The target is a thioredoxin-like protein from Arcicella: MKPLQKLICLSFLLAFLAFKADTNIDLQTKAKSEHKNIVVYFCGSDWCSICTKFKKSFLVKTEVETLLQSQYVYYVADFPQRTKLEPNLEKYNEFLADKLNPEGEFPLLVIADENLVVKEKIHATLSEDLAFQKLKNNGK

The starting binder is a nanobody (VHH): QVQLVESGGGLVQAGGSLRLSCAASGSSVSRYSIGWYRQAPGKQRELVAAILTNGHTEYADSVKGRFTLSRDNAKNTVYLQMNSLKPEDTAVYYCNVFGRSAYWGQGTQVTVSS

Predicted starting complex, target first:
Amino acid sequence: MKPLQKLICLSFLLAFLAFKADTNIDLQTKAKSEHKNIVVYFCGSDWCSICTKFKKSFLVKTEVETLLQSQYVYYVADFPQRTKLEPNLEKYNEFLADKLNPEGEFPLLVIADENLVVKEKIHATLSEDLAFQKLKNNGK
Amino acid sequence: QVQLVESGGGLVQAGGSLRLSCAASGSSVSRYSIGWYRQAPGKQRELVAAILTNGHTEYADSVKGRFTLSRDNAKNTVYLQMNSLKPEDTAVYYCNVFGRSAYWGQGTQVTVSS
């Protein structure tokens, strides 16, 4: 195989790997390497008033933020309706919703393992003490 | 896989009322958070109203007090009751599950004459 043909084949392989990594490899790869579960927060930052309330009353608490950052791979899957996300980010958030939140519940915290298998769902109607306990119990 | 079909649009005079239907098939509509959107000619599609799985509703400021969402599980349908209609409400109206931005139905045309 001539050097130019090898370079073309390598570029195609790299493009394929980049496409695969762009879909969901970051969360799963990071979770596997760090031996952590994943938490995804589904929200609607520019339309969902109960999402804003849940964030302000629970997610911004120091103990909650510290737990999420230290014991999980934590990701915010935002679904704005009045502004636009970058297309690849929108596609990634839709992929996560298909796996973890197919009903489109907002707000929702989903605890999943490194293979994106759901372990727990935390709805905004759950008391803060029980929500925090679920996060403590599934941390690694 | 839930499928959603819009209906109930039409021509109405300003100050009038219409009720739009978002009929679901393939799954129960109550399992999904449903948004109503509209798109006027030359404008971007905008969220008008949302009903979440727990029954919580959100409304755009331009329609608050005039539009009301409801859900009828026996008919597997979400309704948008539109009262006190204005010419600026003229648009094609769509319903969709949140998180599914790549697929839209045909919509239903609402035309409000002055």
């Amino acid at each position: 195989m001539k050097p130019l043909q090898k370079l073309i084949c390598l570029s195609f392989l790299l493009a394929f790997l980049a496409f695969k990594a762009d879909t969901n490899i970051d969360l799963q790869t990071k979770a596997k390497s760090e031996h952590k579960n994943i938490v995804v927060y589904f929200c609607g930052s520019d339309w969902c008033s109960i999402c804003t309330k849940f964030k302000k009353s629970f997610l911004v608490k120091t103990e909650v933020e510290t737990l999420l950052q230290s014991q999980y791979v934590y990701y915010v899957a935002d679904f704005p309706q009045r502004t636009k996300l970058e297309p690849n980010l929108e596609k990634y958030n839709e992929f996560l919703a298909d796996k973890l939140n197919p009903e489109g519940e907002f707000p929702l915290l989903v605890i999943a393992d490194e293979n994106l298998v759901v372990k727990e769902k935390i709805h905004a109607t759950l008391s803060e003490d029980l929500a925090f306990q679920k996060l403590k119990n599934n941390g690694k | 896989q839930v499928q959603l079909v819009e209906s109930g649009g039409g021509l109405v005079q300003a100050g009038g009322s219409l009720r739009l239907s978002c009929a679901a098939s393939g799954s129960s509509v109550s399992r999904y958070s449903i948004g109503w959107y509209r798109q006027a000619p030359g404008k971007q599609r905008e969220l008008v109203a949302a009903i979440l799985t727990n029954g919580h509703t959100e409304y755009a400021d331009s329609v608050k007090g005039r539009f009301t969402l409801s859900r009828d599980n026996a008919k597997n349908t979400v309704y948008l009751q539109m009262n006190s209609l204005k010419p600026e409400d003229t648009a094609v109206y769509y319903c969709n599950v949140f998180g599914r931005s790549a697929y839209w139905g045909q919509g239903t045309q609402v035309t409000v004459s002055s």

The site comprises target Trp47 to Ile50, loop residues Phe79, Gln81 and Arg82, a largely acidic helical face (Glu90, Glu94, Ala97, Asp98), and the loop from Asn101 to Phe106. Both chains are numbered sequentially, without an antibody numbering scheme. All structures and outcomes here are computed predictions, untested by experiment. Each candidate is made from, and compared with, the parent sequence, meaning the best design so far.

## Candidate 1: position 54

The mutation p.Asn54Ser shortens a CDR2 residue that only grazes target Ile50. It is predicted to render the binder more potent at binding the target, and it enters the parent sequence. Ser54 makes no lasting contact with the target, so the contacts leave the gain unexplained.

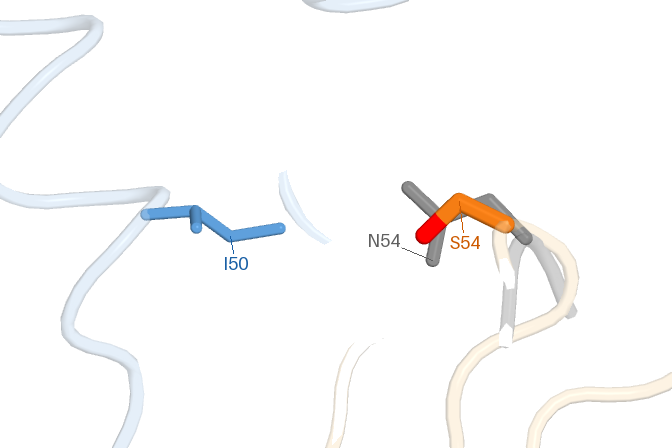
The site of p.Asn54Ser with target Ile50, showing the old side chain in gray, the new one in orange and the target in blue. Here and below, any dashes link polar atoms that lie close in one sampled model; the text counts only contacts that most of the models share.

## Candidate 2: position 52

In CDR2, p.Leu52Phe replaces a leucine resting against target Trp47 and Ile50. Predicted binding is impaired, and Leu52 stays. The ring keeps target Trp47 but trades Ile50 for Phe106, while binder Ser101 loses a hydrogen bond to target Glu94 and lies against it instead. A rigid ring may fit this hydrophobic patch less well than leucine.

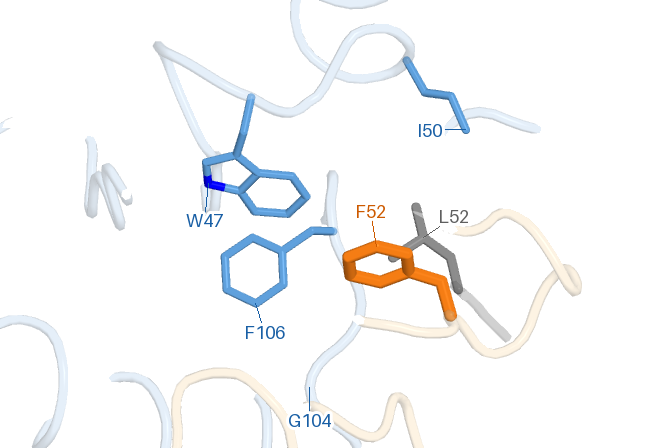
p.Leu52Phe with target Trp47, Ile50, Gly104 and Phe106.

## Candidate 3: positions 100 and 101

The pair p.Arg100Pro and p.Ser101Ala alters CDR3, where the arginine brushes target Pro102 and the serine hydrogen-bonds to target Glu94. The double mutant is expected to bind far less avidly than the parent sequence and is dropped. Pro100 sits against target Pro102, and Ala101 hardly reaches target Glu94. Proline's backbone constraint or the lost hydrogen bond could be responsible.

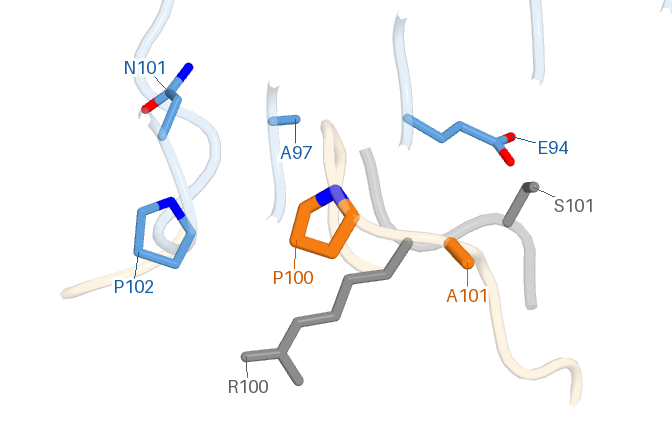
p.Arg100Pro and p.Ser101Ala with target Glu94, Ala97, Asn101 and Pro102.

## Candidate 4: position 98

With p.Phe98Val, CDR3 loses a ring that contacts target Trp47 and Phe106. The mutation seems to enhance modelled affinity and is carried forward. Valine retains both partners, while binder Ser33 gains packing against target Gly104, and binder Ser101 against target Glu94. The smaller side chain may let the neighboring loops settle closer.

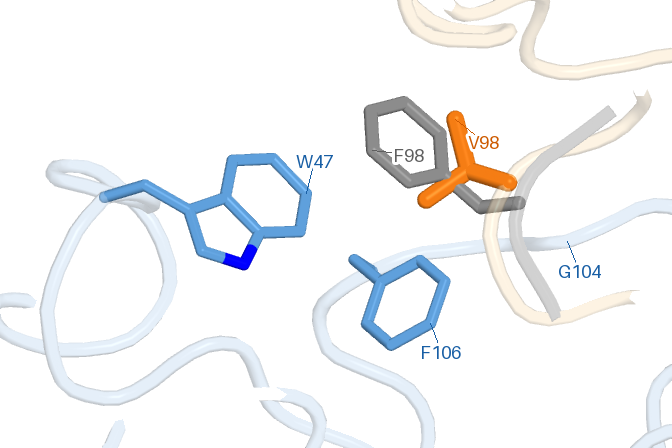
p.Phe98Val with target Trp47, Gly104 and Phe106.

## Candidate 5: position 101

The mutation p.Ser101Arg replaces a serine that now lies against target Glu94 and hydrogen-bonds to target Asp98. It renders the binder neither more nor less potent in predicted binding, so Ser101 remains. Arginine forms salt bridges with target Glu90 and Glu94. These may only repay the lost hydrogen bond and the cost of desolvating the charges.

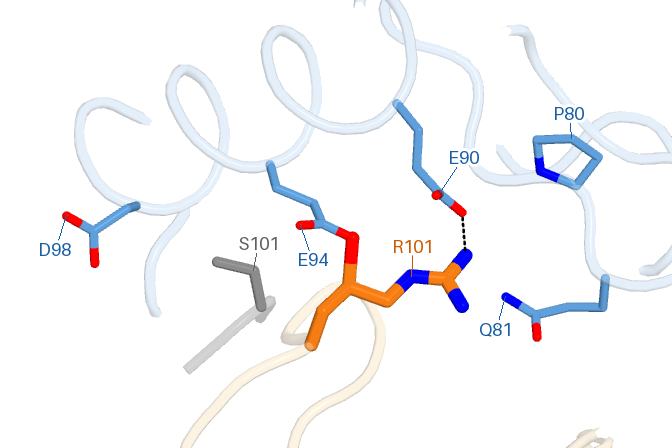
p.Ser101Arg with target Gln81, Glu90, Glu94 and Asp98.

## Candidate 6: positions 32 and 98

Here p.Tyr32Val removes a CDR1 ring lying against target Glu103, and p.Val98Phe replaces the valine touching target Trp47 and Phe106. Computed binding is severely impaired, and neither is kept. Val32 still meets target Glu103, while Phe98 keeps both aromatic partners and adds target Gln81. Undoing the earlier gain at position 98 probably contributes, but the share due to Val32 is unknown.

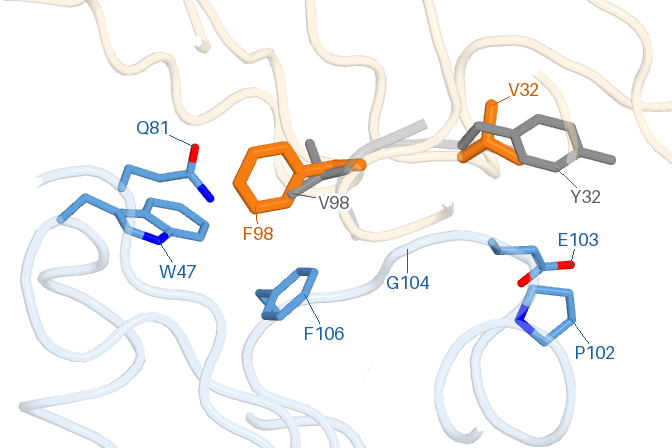
p.Tyr32Val and p.Val98Phe with target Trp47, Gln81, Glu103 and Phe106.

## Candidate 7: positions 52 and 56

This candidate combines p.Leu52Met and p.His56Ser in CDR2. The leucine contacts target Trp47 and Ile50, and the histidine touches target Ile50 and hydrogen-bonds to target Ser49. The mutant is expected to bind much as the parent sequence does and is not adopted. Met52 holds only target Trp47, and Ser56 just skims target Ile50. The contacts do not explain why these losses cost so little.

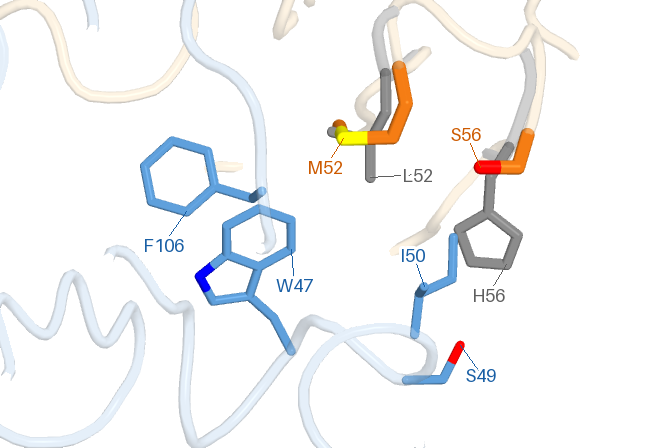
p.Leu52Met and p.His56Ser with target Trp47, Ser49, Ile50 and Phe106.

## Candidate 8: positions 56 and 100

The mutations p.His56Arg and p.Arg100His replace the histidine engaging target Ser49 and Ile50 and an arginine now in faint contact with target Asp98. Together they seem to diminish predicted affinity and are discarded. Arg56 keeps the histidine's contacts. His100 hydrogen-bonds to target Asp98 and the backbone of target Asn101, and rests on target Pro102. Binder Glu46 also gains a hydrogen bond to target Gln81. The added contacts do not account for the decline, and neither mutation can be blamed alone.

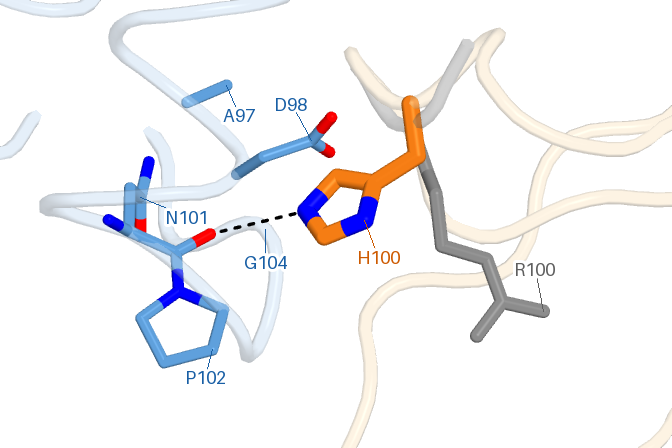
p.Arg100His with target Ala97, Asp98, Asn101 and Pro102.

## Candidate 9: position 52

With p.Leu52Tyr, a phenol ring replaces the aliphatic side chain against target Trp47 and Ile50. The change is predicted to make the nanobody a less potent binder, so leucine stays. Tyrosine touches the same two residues, suggesting that, as with phenylalanine, the difficulty lies in bulk or shape.

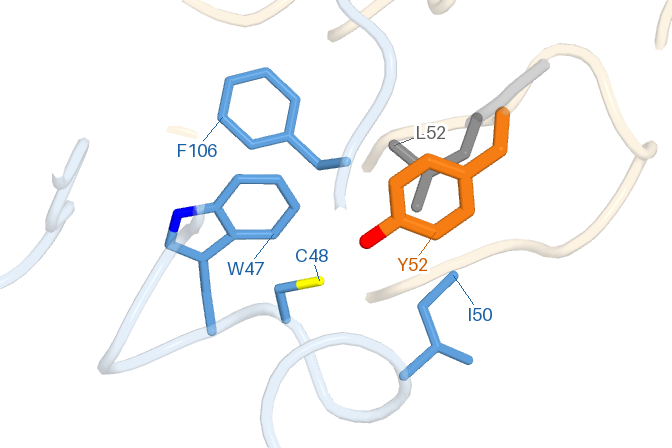
p.Leu52Tyr with target Trp47, Cys48, Ile50 and Phe106.

## Candidate 10: position 31

The mutation p.Arg31Asp reverses a CDR1 charge. The arginine forms a salt bridge with target Glu103 in the starting design but scarcely reaches it in the parent sequence. Modelled binding is preserved, and Arg31 remains. Aspartate's contact is equally marginal, which may explain why the like charge is tolerated. Binder Tyr37 gains a hydrogen bond to target Gln81, while binder Ser33 and Ser101 lose some packing.

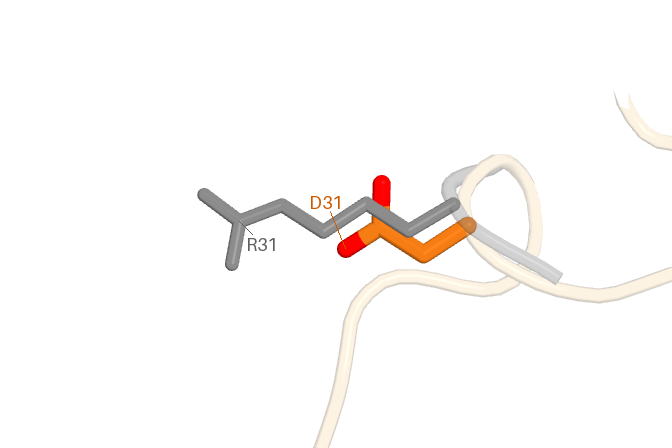
p.Arg31Asp, with no target residue near enough to be drawn.

## Candidate 11: position 32

In p.Tyr32Phe, the ring lying against target Glu103 loses its hydroxyl. The mutant is predicted to bind about as avidly as the parent sequence, which stands. Phenylalanine makes the same contact, so the hydroxyl appears dispensable.

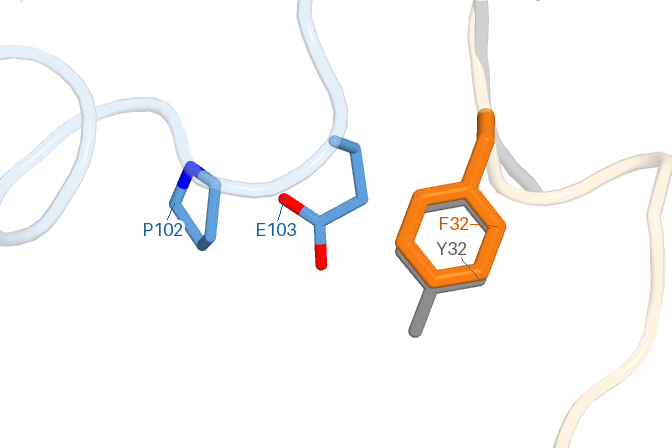
p.Tyr32Phe with target Pro102 and Glu103.

## Candidate 12: position 32

The mutation p.Tyr32Trp enlarges the same ring beside target Glu103. It seems to leave computed affinity intact, and Tyr32 stays. Tryptophan covers target Pro102 as well as Glu103. Binder Tyr37 gains a hydrogen bond to target Gln81, and binder Ser101 loses its packing against target Glu94. There is apparently room for a larger ring, but no net benefit.

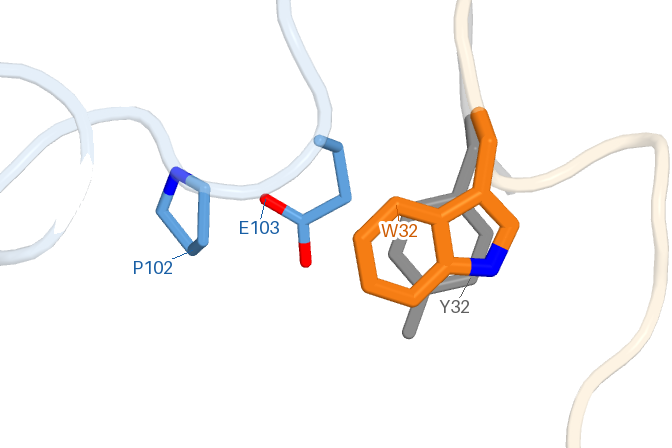
p.Tyr32Trp with target Pro102 and Glu103.

## Candidate 13: position 101

With p.Ser101Val, a nonpolar residue replaces the serine that touches target Glu94 and hydrogen-bonds to target Asp98. This renders the binder neither stronger nor weaker in the prediction, and serine is retained. Valine keeps only the contact with target Glu94. The hydroxyl therefore looks unnecessary, which casts suspicion on the proline in candidate 3, although the parent sequence there differs.

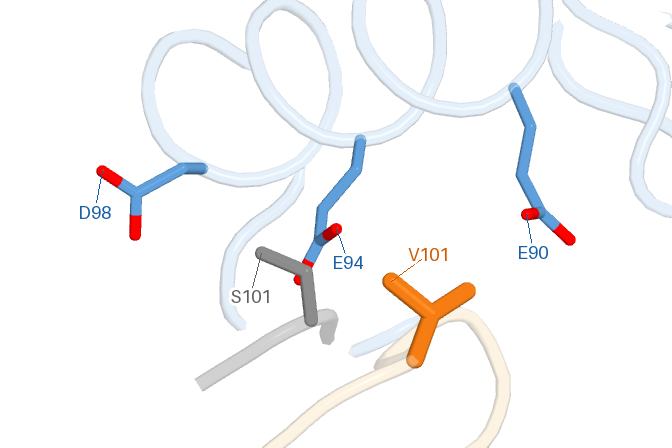
p.Ser101Val with target Glu90, Glu94 and Asp98.

## Candidate 14: position 52

The mutation p.Leu52Gly removes the side chain that meets target Trp47 and Ile50. Predicted binding is impaired, and the parent sequence is unchanged. Glycine has no stable contact with the target, so lost hydrophobic packing is the likely cause, perhaps along with a looser CDR2.

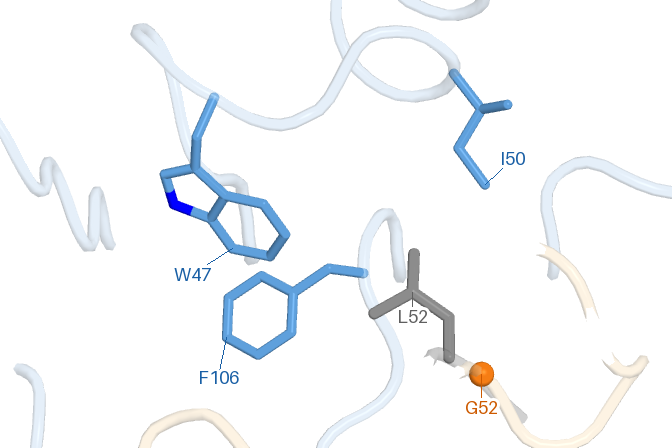
p.Leu52Gly with target Trp47, Ile50 and Phe106.

## Candidate 15: positions 97 and 102

In CDR3, p.Val97Tyr replaces a valine touching target Glu103, and p.Ala102Lys replaces an alanine with no persistent target contact. The double mutant is expected to bind more avidly than the parent sequence, and both mutations are kept. Neither new residue steadily touches the target. Elsewhere, binder Arg100 gains a salt bridge with target Asp98, binder Tyr37 a hydrogen bond to target Gln81, and binder Leu52 a contact with target Phe106, while binder Ser33 and Ser101 lose some packing. The benefit is plausibly indirect, through a repositioned CDR3, and cannot be assigned to either mutation.

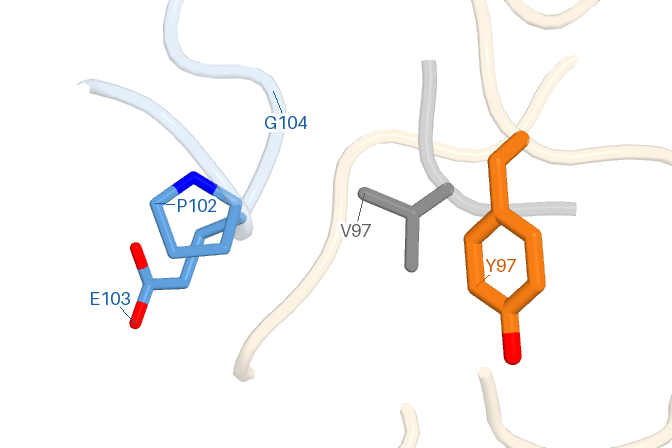
p.Val97Tyr with target Pro102, Glu103 and Gly104.

## The resulting design and what the target favors

The best design is candidate 15, carrying p.Asn54Ser, p.Val97Tyr, p.Phe98Val and p.Ala102Lys: QVQLVESGGGLVQAGGSLRLSCAASGSSVSRYSIGWYRQAPGKQRELVAAILTSGHTEYADSVKGRFTLSRDNAKNTVYLQMNSLKPEDTAVYYCNYVGRSKYWGQGTQVTVSS

Its predicted binding is far better than that of the starting design, and its interface is modelled with confidence.

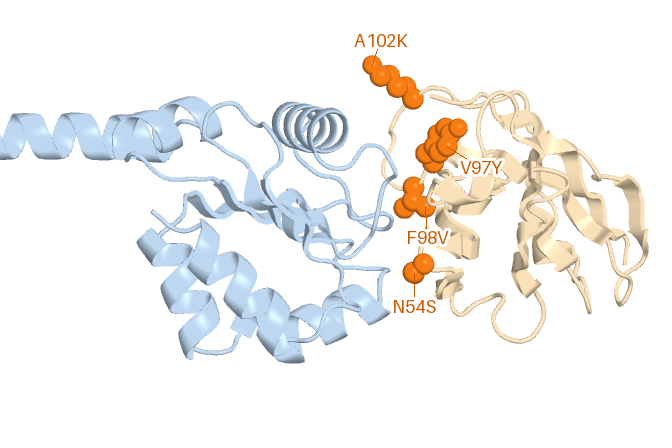
The final complex, with the target in pale blue, the binder in pale orange and the side chains that differ from the start as orange spheres.

The predictions favor moderately sized aliphatic side chains against target Trp47, Ile50 and Phe106. At binder position 52, leucine does better than phenylalanine, tyrosine or glycine, and methionine is tolerated alongside Ser56. At position 98, valine does better than phenylalanine.

Polar contacts surround this patch. Binder Ser33 hydrogen-bonds to the backbone of target Glu103 and Gly104, binder Tyr37 to target Gln81, and binder His56 and Glu58 to target Ser49. Binder Leu47 adds packing against target Trp47 and Gln81. Of these binder residues only His56 is varied, so the case for keeping the others rests on the modelled structure.

Binder Arg100 and Ser101 face the acidic helix, although an extra positive charge at 101 brings no predicted gain and valine serves about as well. Position 32 accepts tyrosine, phenylalanine or tryptophan, and position 31 accepts either charge. The predictions also favor Ser54 and the Tyr97 and Lys102 pair, despite their lack of steady target contact. They argue against an aromatic ring or glycine at 52, phenylalanine at 98, and the binder combinations Pro100 with Ala101, Val32 with Phe98, and Arg56 with His100.